Editing a nanobody against a YlxR domain-containing protein

The target is a YlxR domain-containing protein, with this sequence: MMRKIPERTCVVCRQAKPKKELIRVVRNNEGNVCIDPTGKAAGRGAYICANIQCISKAHKSRALDRALKVKVEDSVYEDLEKYSNTEVIADGKK

The starting nanobody, numbered sequentially along its chain, is: QVQLQESGGGSVQAGGSLRLSCVASGSTSSILFMDWYRQAPGKQRELVAGIFNSGRSLYGDFVKGRFTISRDNAKNTVYLQMDSLKPEDTAVYYCAARARVSTTTRRRYWGHGTQVTVSS

Predicted starting complex, target first:
Amino acid sequence: MMRKIPERTCVVCRQAKPKKELIRVVRNNEGNVCIDPTGKAAGRGAYICANIQCISKAHKSRALDRALKVKVEDSVYEDLEKYSNTEVIADGKK
Amino acid sequence: QVQLQESGGGSVQAGGSLRLSCVASGSTSSILFMDWYRQAPGKQRELVAGIFNSGRSLYGDFVKGRFTISRDNAKNTVYLQMDSLKPEDTAVYYCAARARVSTTTRRRYWGHGTQVTVSS
């Protein structure tokens, strides 16, 4: 029996994907922006593909700044790039 | 390539504490992020905590406040301090690392796991 996984839309490529293929970035009630690994943090969220191509494009275009309506520090984009799964390597998946 | 070795697991009474260690070896300068996962029998592996090479950390929602991740760059070691342990924390805990292979490619490495058992 096929199980449906909730989907969200990437703010860069605009494709709907299963949530587990996306990274949620959240703006909390204090206006701070951080990576939300569980998807449950309170606040305004935006989703981006867990690949370096979308994250790099988001950094250049400030896509998260527009989606979250706040200045997103470069350190957040840099952490996203470190956190990305740019290519699936045969070993080491979850 | 990166090798990861966990230690510090064991048995403890509910309410107790344990400190897990994960020592990285090999191409450690390429490591961007290290994290801990856990897997109980019959359950899916779930994120516990992670730490970037900058020192910034993130936590799974179920363990925030009770567990603290930290790192010692000189020893290439990441620690998971686990306080106020509960029987539901019983699981195998795995260290993982994400390392840069190229400008566009990352690879994830896994340790062998260390058992944590919390009895009531």

All structures here are models, and every statement about binding is a prediction drawn from them, not a measurement.

1. The first variant carries Leu58Tyr in CDR2, with Thr105Ser and Arg108Asp in CDR3, and is strongly favored by the calculation over the starting nanobody. Leu58 rested against target Pro37. The larger tyrosine keeps that contact and also reaches target Tyr83, plausibly because a broad ring can bridge the two cyclic side chains. Residue 105 moves from target Glu87 to Ile89, while residue 108 only grazes the target before and after. The edits share the credit, and this variant becomes the parent.

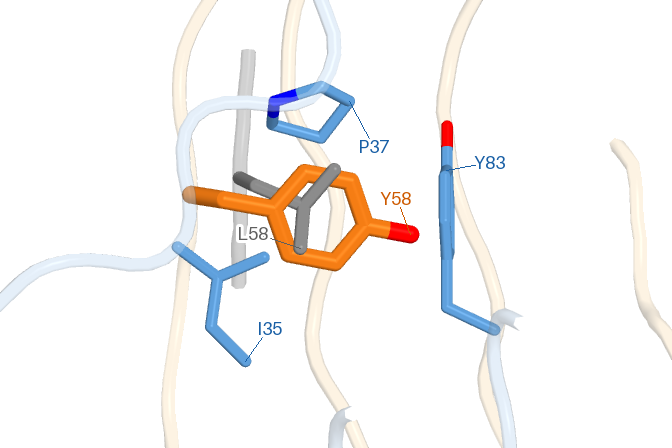
Leu58Tyr is shown near target Ile35, Pro37 and Tyr83, with the old side chain in gray, the new one in orange and target residues in blue. Throughout, dashed lines are the polar contacts of just the one model drawn; the text follows the consensus of the predictions, so the two can differ.

2. Leu32Phe in CDR1, together with Arg56Gln and Asp108Leu, is predicted to weaken binding greatly. In the parent, Leu32 lies against target Lys82, and Arg56 forms salt bridges with target Glu73 and Asp79 and a hydrogen bond to Ser75. Neutral glutamine cannot form those ion pairs. The variant has no reliable docked model, however, so the damage cannot be traced to one edit.

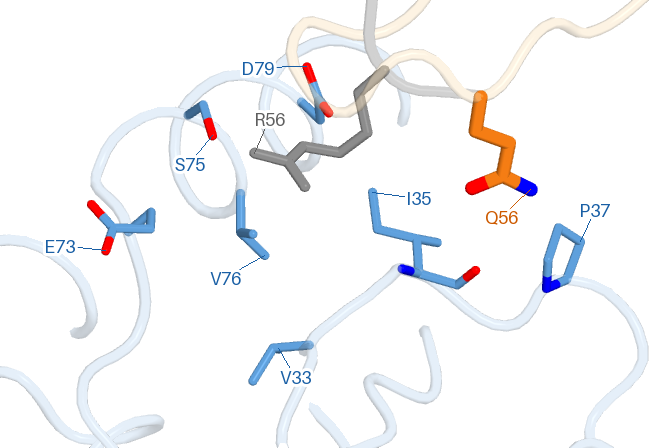
Arg56Gln is shown with target residues including Glu73, Ser75, Val76 and Asp79.

3. The calculation strongly disfavors the combination of Asn53Gly, Arg56Ser and Ser105Thr. Glycine gives up the hydrogen bond from Asn53 to target Lys82, and Ser56 only brushes target Asp79, where arginine made a salt bridge. Thr105 meets target Ile89 just as serine did. The visible losses lie mainly in CDR2, although the effects of its two edits cannot be separated.

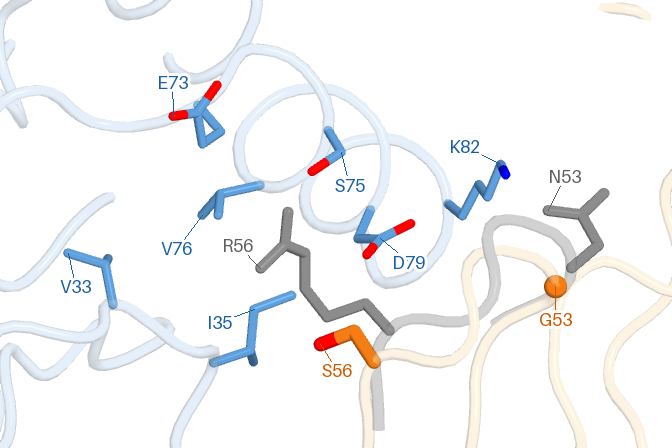
Arg56Ser and Asn53Gly are shown near target Glu73, Ser75, Asp79 and Lys82.

4. Pairing Phe33Thr with Arg56Tyr leads to a large predicted weakening of binding. The parent's Phe33, in CDR1, sits against target Lys82 and Tyr83, and threonine offers much less nonpolar surface to them. Tyrosine at 56 puts a bulky, uncharged ring where arginine met the target's acidic side chains. Either could matter, but the model finds no dependable placement in which to check.

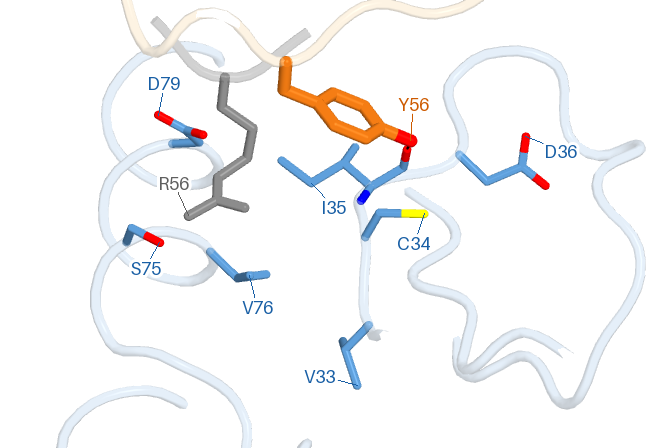
Arg56Tyr is shown with target residues including Ser75, Val76 and Asp79.

5. With Leu32Ile and Thr104Ala, the variant is heavily disfavored by the calculation. Residue 32 moves from target Lys82 to Glu81. Residue 104, in CDR3, trades a main-chain hydrogen bond with target Glu87 for contact with target Gln53. The whole nanobody shifts, separating its Phe33, Leu47 and Phe52 from target Tyr83, Pro37 and Ile35, respectively. That lost packing may account for the result, though the contacts do not explain why such modest edits move the binder.

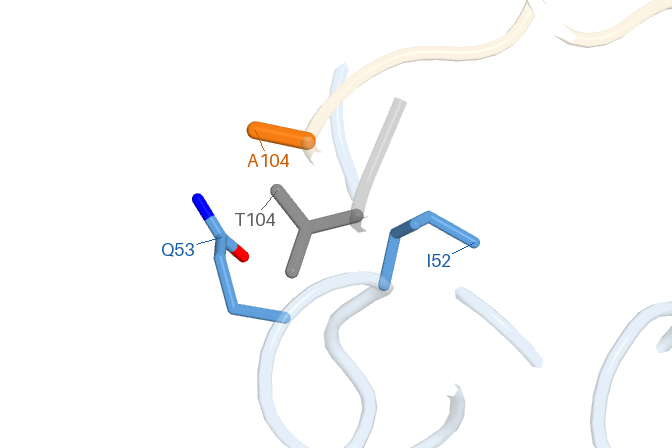
Thr104Ala is shown near target Ile52 and Gln53.

6. Tyr58Glu, Ser105Lys and Arg106Tyr together are predicted to weaken binding severely. The nanobody docks in a different way: Glu58 pairs with target Arg3 and Lys20, Lys105 has no lasting partner, and Tyr106 lies against target Glu7. In the parent, Tyr58 covered target Pro37 and Tyr83, Ser105 met Ile89, and the main chain of Arg106 hydrogen-bonded to that of target Glu87 and Ile89. The new salt bridges apparently do not make up for leaving this arrangement.

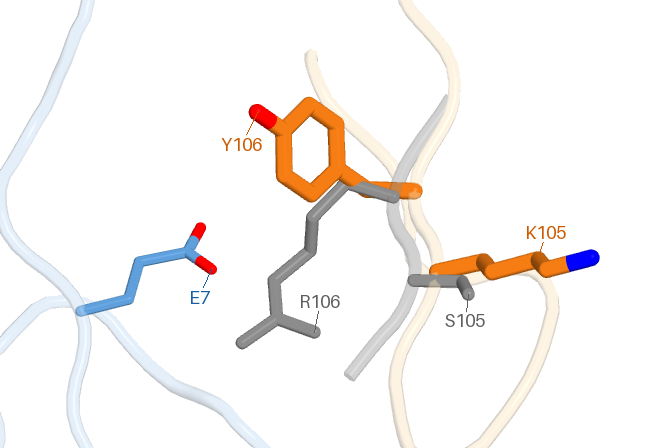
Arg106Tyr and Ser105Lys are shown with target Glu7.

7. Three CDR3 edits, Thr104Val, Arg107Asn and Asp108Ile, are strongly disfavored by the calculation, which gives no trustworthy complex. The parent's Thr104 binds target Glu87 through its main chain, as valine could in principle. Arg107 and Asp108 only skim the target's C-terminal tail, around Val88. These light contacts do not explain so large a loss; removing two charges and a hydroxyl may alter the loop itself.

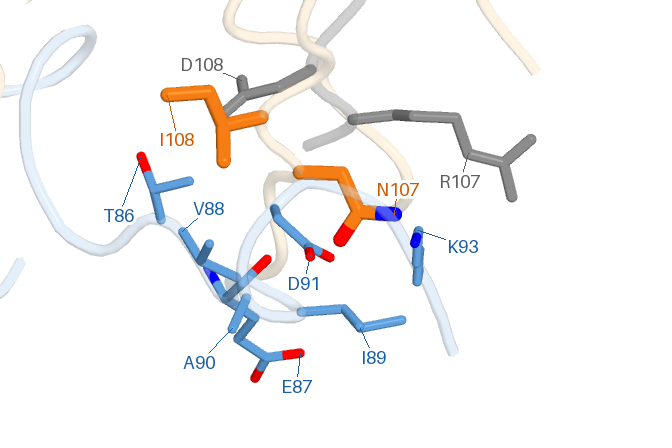
Arg107Asn and Asp108Ile are shown along the target tail, including Val88, Ile89, Asp91 and Lys93.

8. For Asp35Leu in CDR1 and Thr103Ile in CDR3, the prediction is much weaker binding. Asp35 is only marginally in contact with target Tyr83, and Thr103 has no consistent target partner. Both edits replace polar side chains with hydrophobic ones, and the variant cannot be placed reliably. The contacts offer no clear cause, a reminder that residues at the margin are not necessarily free to change.

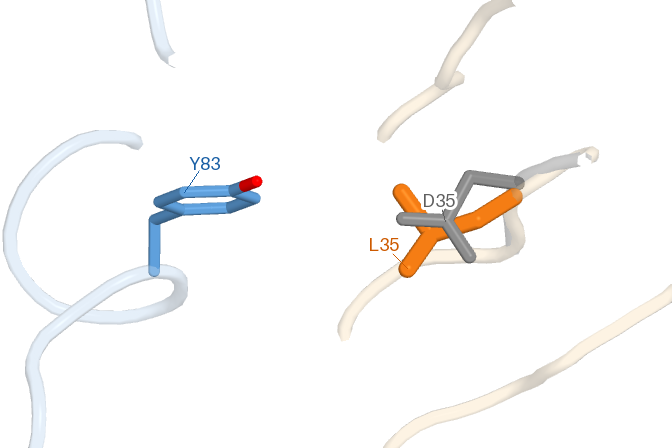
Asp35Leu is shown beside target Tyr83.

9. Combining Phe33Tyr with Ser105Asp is predicted to weaken binding sharply, and leaves the docking unresolved. Tyrosine keeps the ring that lay against target Lys82 and Tyr83, but adds a hydroxyl that needs room and a polar partner. Aspartate brings a negative charge next to hydrophobic target Ile89, on a stretch that also carries Glu87 and Asp91. Either mismatch is a possible cause.

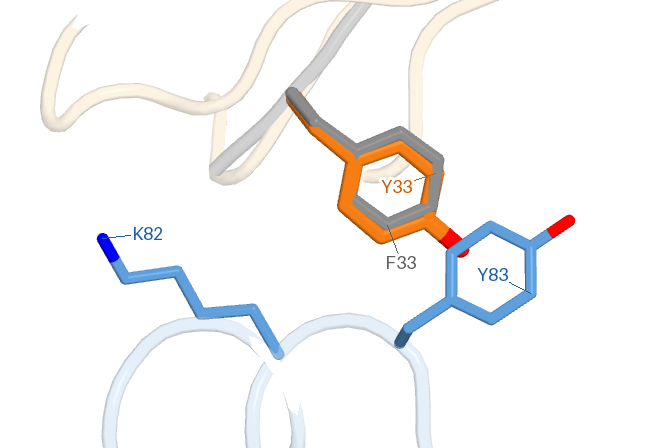
Phe33Tyr is shown with target Lys82 and Tyr83.

10. The neighboring CDR2 edits Arg56Gly and Ser57Thr are favored by the calculation. Glycine gives up the arginine's salt bridges to target Glu73 and Asp79 and its hydrogen bond to Ser75, keeping only a faint contact with Asp79. Thr57 just reaches target Cys34, whereas serine had no steady partner. Elsewhere, binder Arg98 gains a hydrogen bond to the main chain of target Lys82, and binder Val101 leaves target Ile89.

The local contacts do not explain the gain, though glycine may let the loop settle more easily. Arg56 is evidently dispensable here, so its lost charge is not a sufficient explanation for variants 2, 3 and 4. This variant becomes the parent.

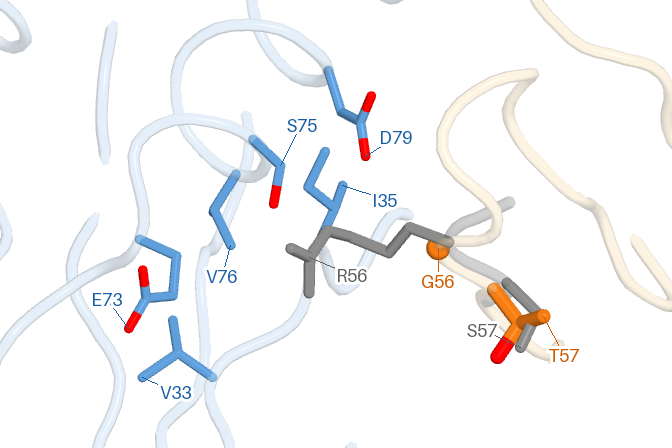
Arg56Gly and Ser57Thr are shown near target Ile35, Glu73, Ser75 and Asp79.

11. Thr57Ile with Tyr58Leu is strongly disfavored by the calculation. Ile57 grazes target Cys34 much as threonine did, but Leu58 leaves target Pro37 and Tyr83 for Cys34, Asp36 and Ala41. The nanobody slides, carrying its Phe33 from target Lys82 and Tyr83 to Pro37 and Thr38. Tyr58 may help hold the parent in register, although the starting nanobody did reach Pro37 with leucine.

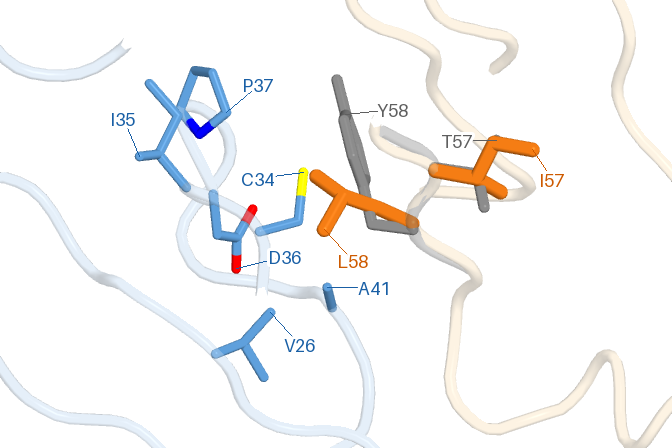
Tyr58Leu and Thr57Ile are shown with target residues including Cys34, Asp36, Pro37 and Ala41.

12. A variant bearing Phe33Gln and Arg106Asn is predicted to bind far more weakly, and no convincing complex emerges. Glutamine removes the ring that meets target Lys82 and Tyr83. The parent's Arg106 hydrogen-bonds to the main chain of target Glu81 and Thr86, lies against Val88, and pairs its own main chain with Glu87 and Ile89. Asparagine could keep that pairing but is probably too short to span the other partners.

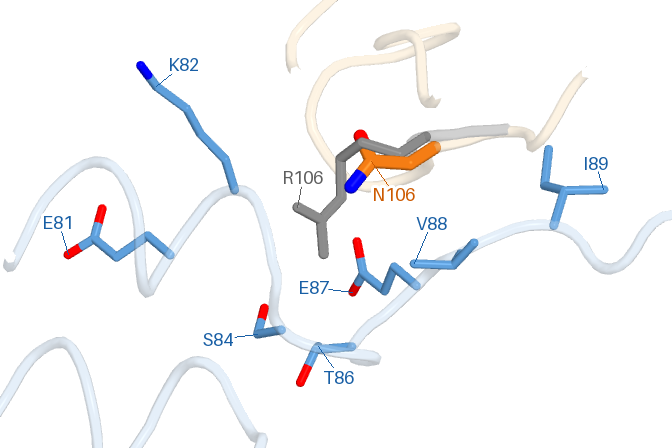
Arg106Asn is shown with target residues including Glu81, Thr86, Glu87, Val88 and Ile89.

13. The set Leu32Phe, Phe33Arg and Tyr58Glu is disfavored by the calculation. In a shifted complex, Phe32 extends beyond leucine's contact with target Lys82 to reach Asp79 and Tyr83. Arg33, however, leaves target Lys82 and Tyr83 and scarcely reaches Pro37, while Glu58 keeps Pro37 and exchanges Tyr83 for Thr38. Binder Leu47 also loses target Pro37. A new ring at 32 seems unable to offset the charged replacements at 33 and 58.

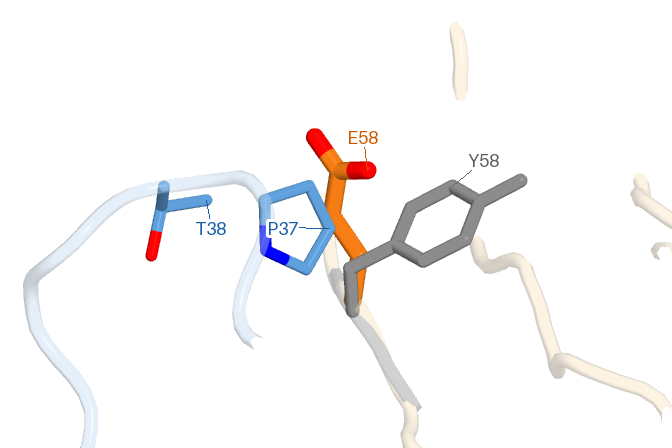
Tyr58Glu is shown with target Pro37 and Thr38.

14. Tyr58Leu, this time with Arg107Tyr and Asp108Arg, is predicted to weaken binding substantially. CDR3 gains contacts: Tyr107 keeps target Ile89 and adds Ala90 and Gly92, while Arg108 forms a salt bridge with target Asp91, which aspartate only grazed. Yet Leu58 again moves to target Cys34, Asp36 and Ala41, and binder Phe33 again leaves target Lys82 and Tyr83. The same slide occurred in variant 11, which points to their shared edit, Tyr58Leu, as its likely cause.

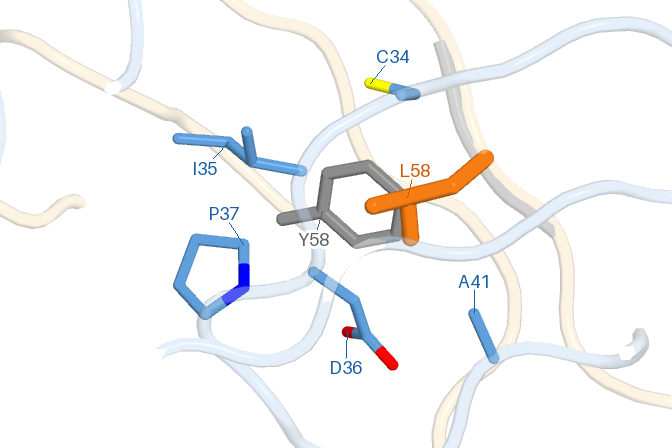
Tyr58Leu is shown near target Cys34, Asp36, Pro37 and Ala41.

15. The calculation strongly disfavors Phe52Leu combined with Arg106Ile, and settles on no reliable binding geometry. The parent's Phe52, in CDR2, fits among target Ile35, Asp79, Lys82 and Tyr83, a space that leucine would probably fill less well. Isoleucine might still meet target Val88 from position 106, but its side chain cannot donate hydrogen bonds to the target's main chain. Both edits disturb well-connected residues, so neither can be singled out.

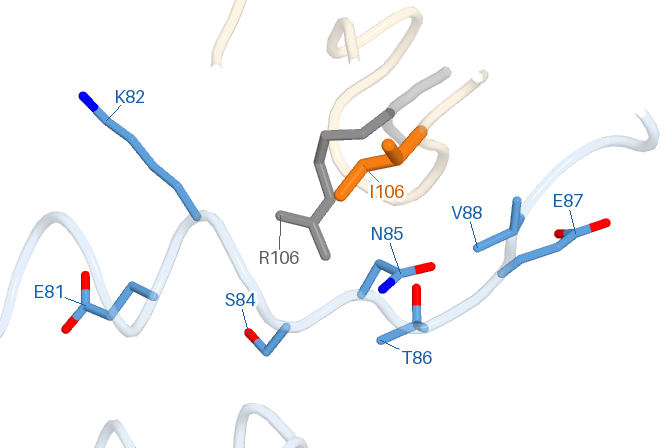
Arg106Ile is shown with target residues including Glu81, Thr86, Glu87 and Val88.

16. Thr57Arg and Tyr58Asp bring a steep predicted drop in binding, with no credible docked structure. Arginine introduces a long, charged side chain where threonine lightly met target Cys34. Aspartate replaces the ring against target Pro37 and Tyr83 with a small carboxylate. As with glutamate in variants 6 and 13, an acid at 58 seems poorly suited to this largely nonpolar surface.

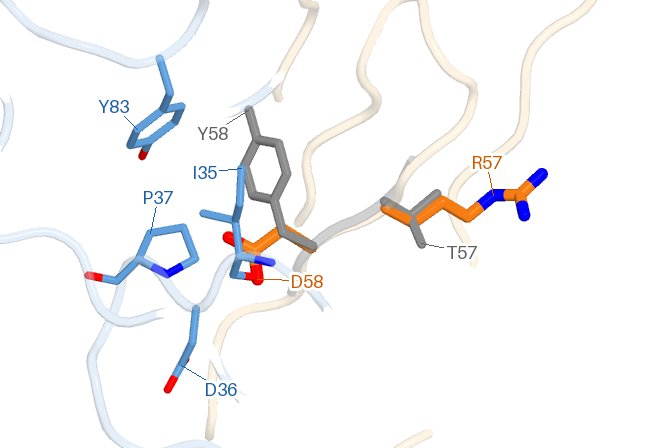
Tyr58Asp and Thr57Arg are shown near target Ile35, Asp36, Pro37 and Tyr83.

17. Gly56Asn together with Ser105Arg is predicted to strengthen binding. Asn56 hydrogen-bonds to target Ser75 and Asp79, where glycine made almost no contact, suggesting that a short amide suits this polar spot. Arg105 rests against target Ile89, which serine only brushed, presumably using the nonpolar part of its long side chain.

The target's tail also engages more closely: its Asp91 forms a salt bridge with binder Arg107, and its Lys94 pairs with binder Asp35 and lies against binder Tyr37. Neither edit is tested alone, and both carry forward in the new parent.

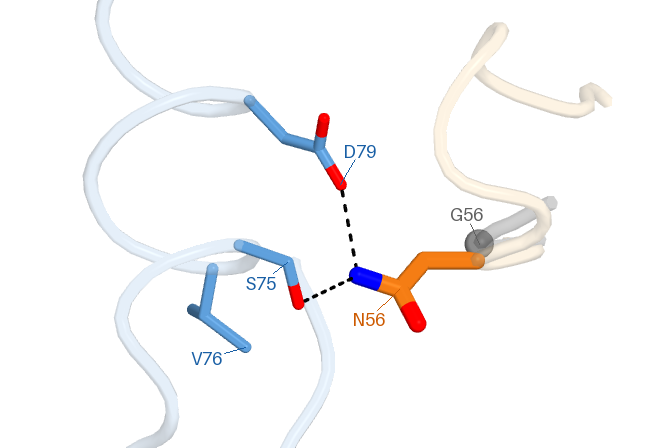
Gly56Asn is shown with target Ser75, Val76 and Asp79.

18. Phe33Asp with Arg107Ser is disfavored by the calculation. The nanobody takes up a different orientation, in which Asp33 only skims target Pro37 and Tyr83 and Ser107 has no stable partner. Gone are the packing of Phe33 against target Lys82 and Tyr83, and the contacts of Arg107 with target Ile89 and Asp91. Although aspartate might seem a natural partner for lysine, no such salt bridge appears in the model.

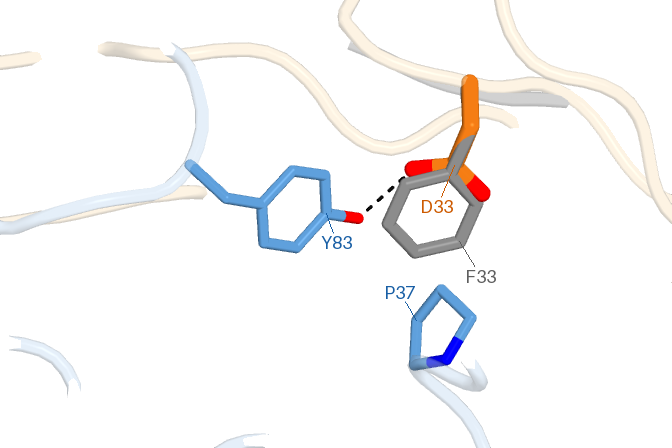
Phe33Asp is shown with target Pro37 and Tyr83.

19. The CDR3 edits Ala96Trp, Arg107Met and Asp108Lys are predicted to weaken binding greatly. Tryptophan adds bulk where alanine just reached target Lys94, and methionine cannot keep the salt bridge to target Asp91. The parent's Asp108 lies against target Lys93 and Lys94 and hydrogen-bonds to the main chain of Lys94, so lysine here would put like charges together. Crowding and charge mismatch are both plausible, but there is no dependable complex to distinguish them.

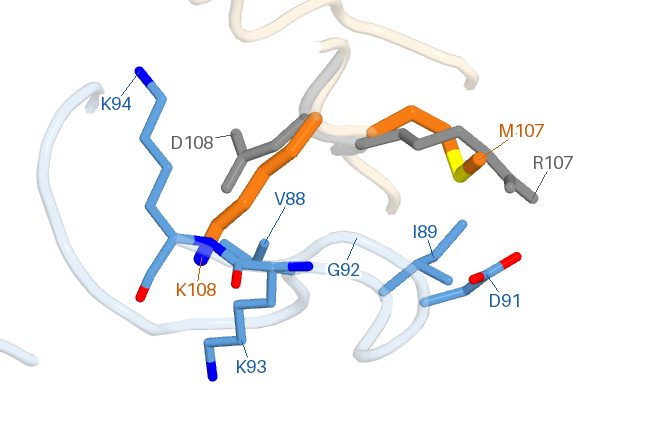
Asp108Lys and Arg107Met are shown along the target tail, including Ile89, Asp91, Lys93 and Lys94.

The best design is variant 17, which is strongly favored by the calculation over the starting nanobody and has a confidently modeled interface. It differs from the start by Arg56Asn, Ser57Thr, Leu58Tyr, Thr105Arg and Arg108Asp.

Its sequence is: QVQLQESGGGSVQAGGSLRLSCVASGSTSSILFMDWYRQAPGKQRELVAGIFNSGNTYYGDFVKGRFTISRDNAKNTVYLQMDSLKPEDTAVYYCAARARVSTTRRRDYWGHGTQVTVSS

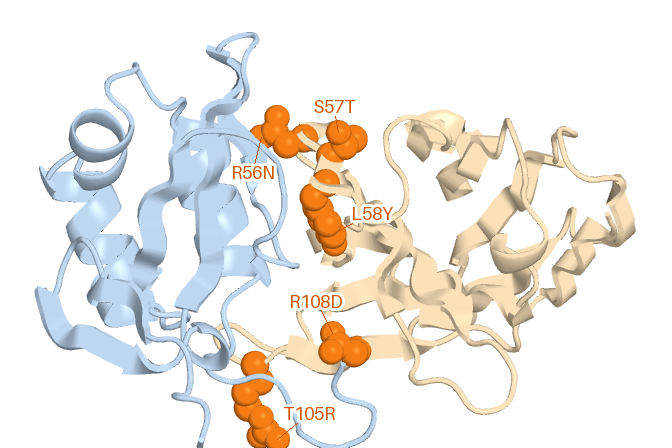
The final complex is shown with the target in pale blue, the binder in pale orange and the side chains that differ from the start as orange spheres.

The predictions favor a binder that covers target Ile35, Pro37, Lys82 and Tyr83 with aromatic and nonpolar side chains. Binder Phe33, Phe52 and Tyr58 all meet target Tyr83, with Leu32 and Leu47 at the flanks. Beside this core, the favored design uses short polar side chains: Asn53 for target Lys82, Ser54 for Asp79, and Asn56 for Ser75 and Asp79.

Along the target's tail, the predictions favor main-chain pairing and matched charges. Binder Arg98 hydrogen-bonds to the main chain of target Lys82 through Ser84, and Arg106 pairs with the main chain of target Glu87 and Ile89 while forming a salt bridge to Glu81. Binder Arg105 and Arg107 cover target Ile89, with Arg107 also meeting Asp91. Target Lys94 is received by the binder's acidic Asp35 and Asp108 and its aromatic Tyr37 and Trp110.

Because the edits came in groups, these preferences are inferences. Within that limit, the predictions argue against smaller or charged replacements for the rings at binder positions 33, 52 and 58, against removing the arginines at 106 and 107, and against a positive charge at 108. Above all, they disfavor new contacts that come at the cost of moving the aromatic core out of its place around target Tyr83.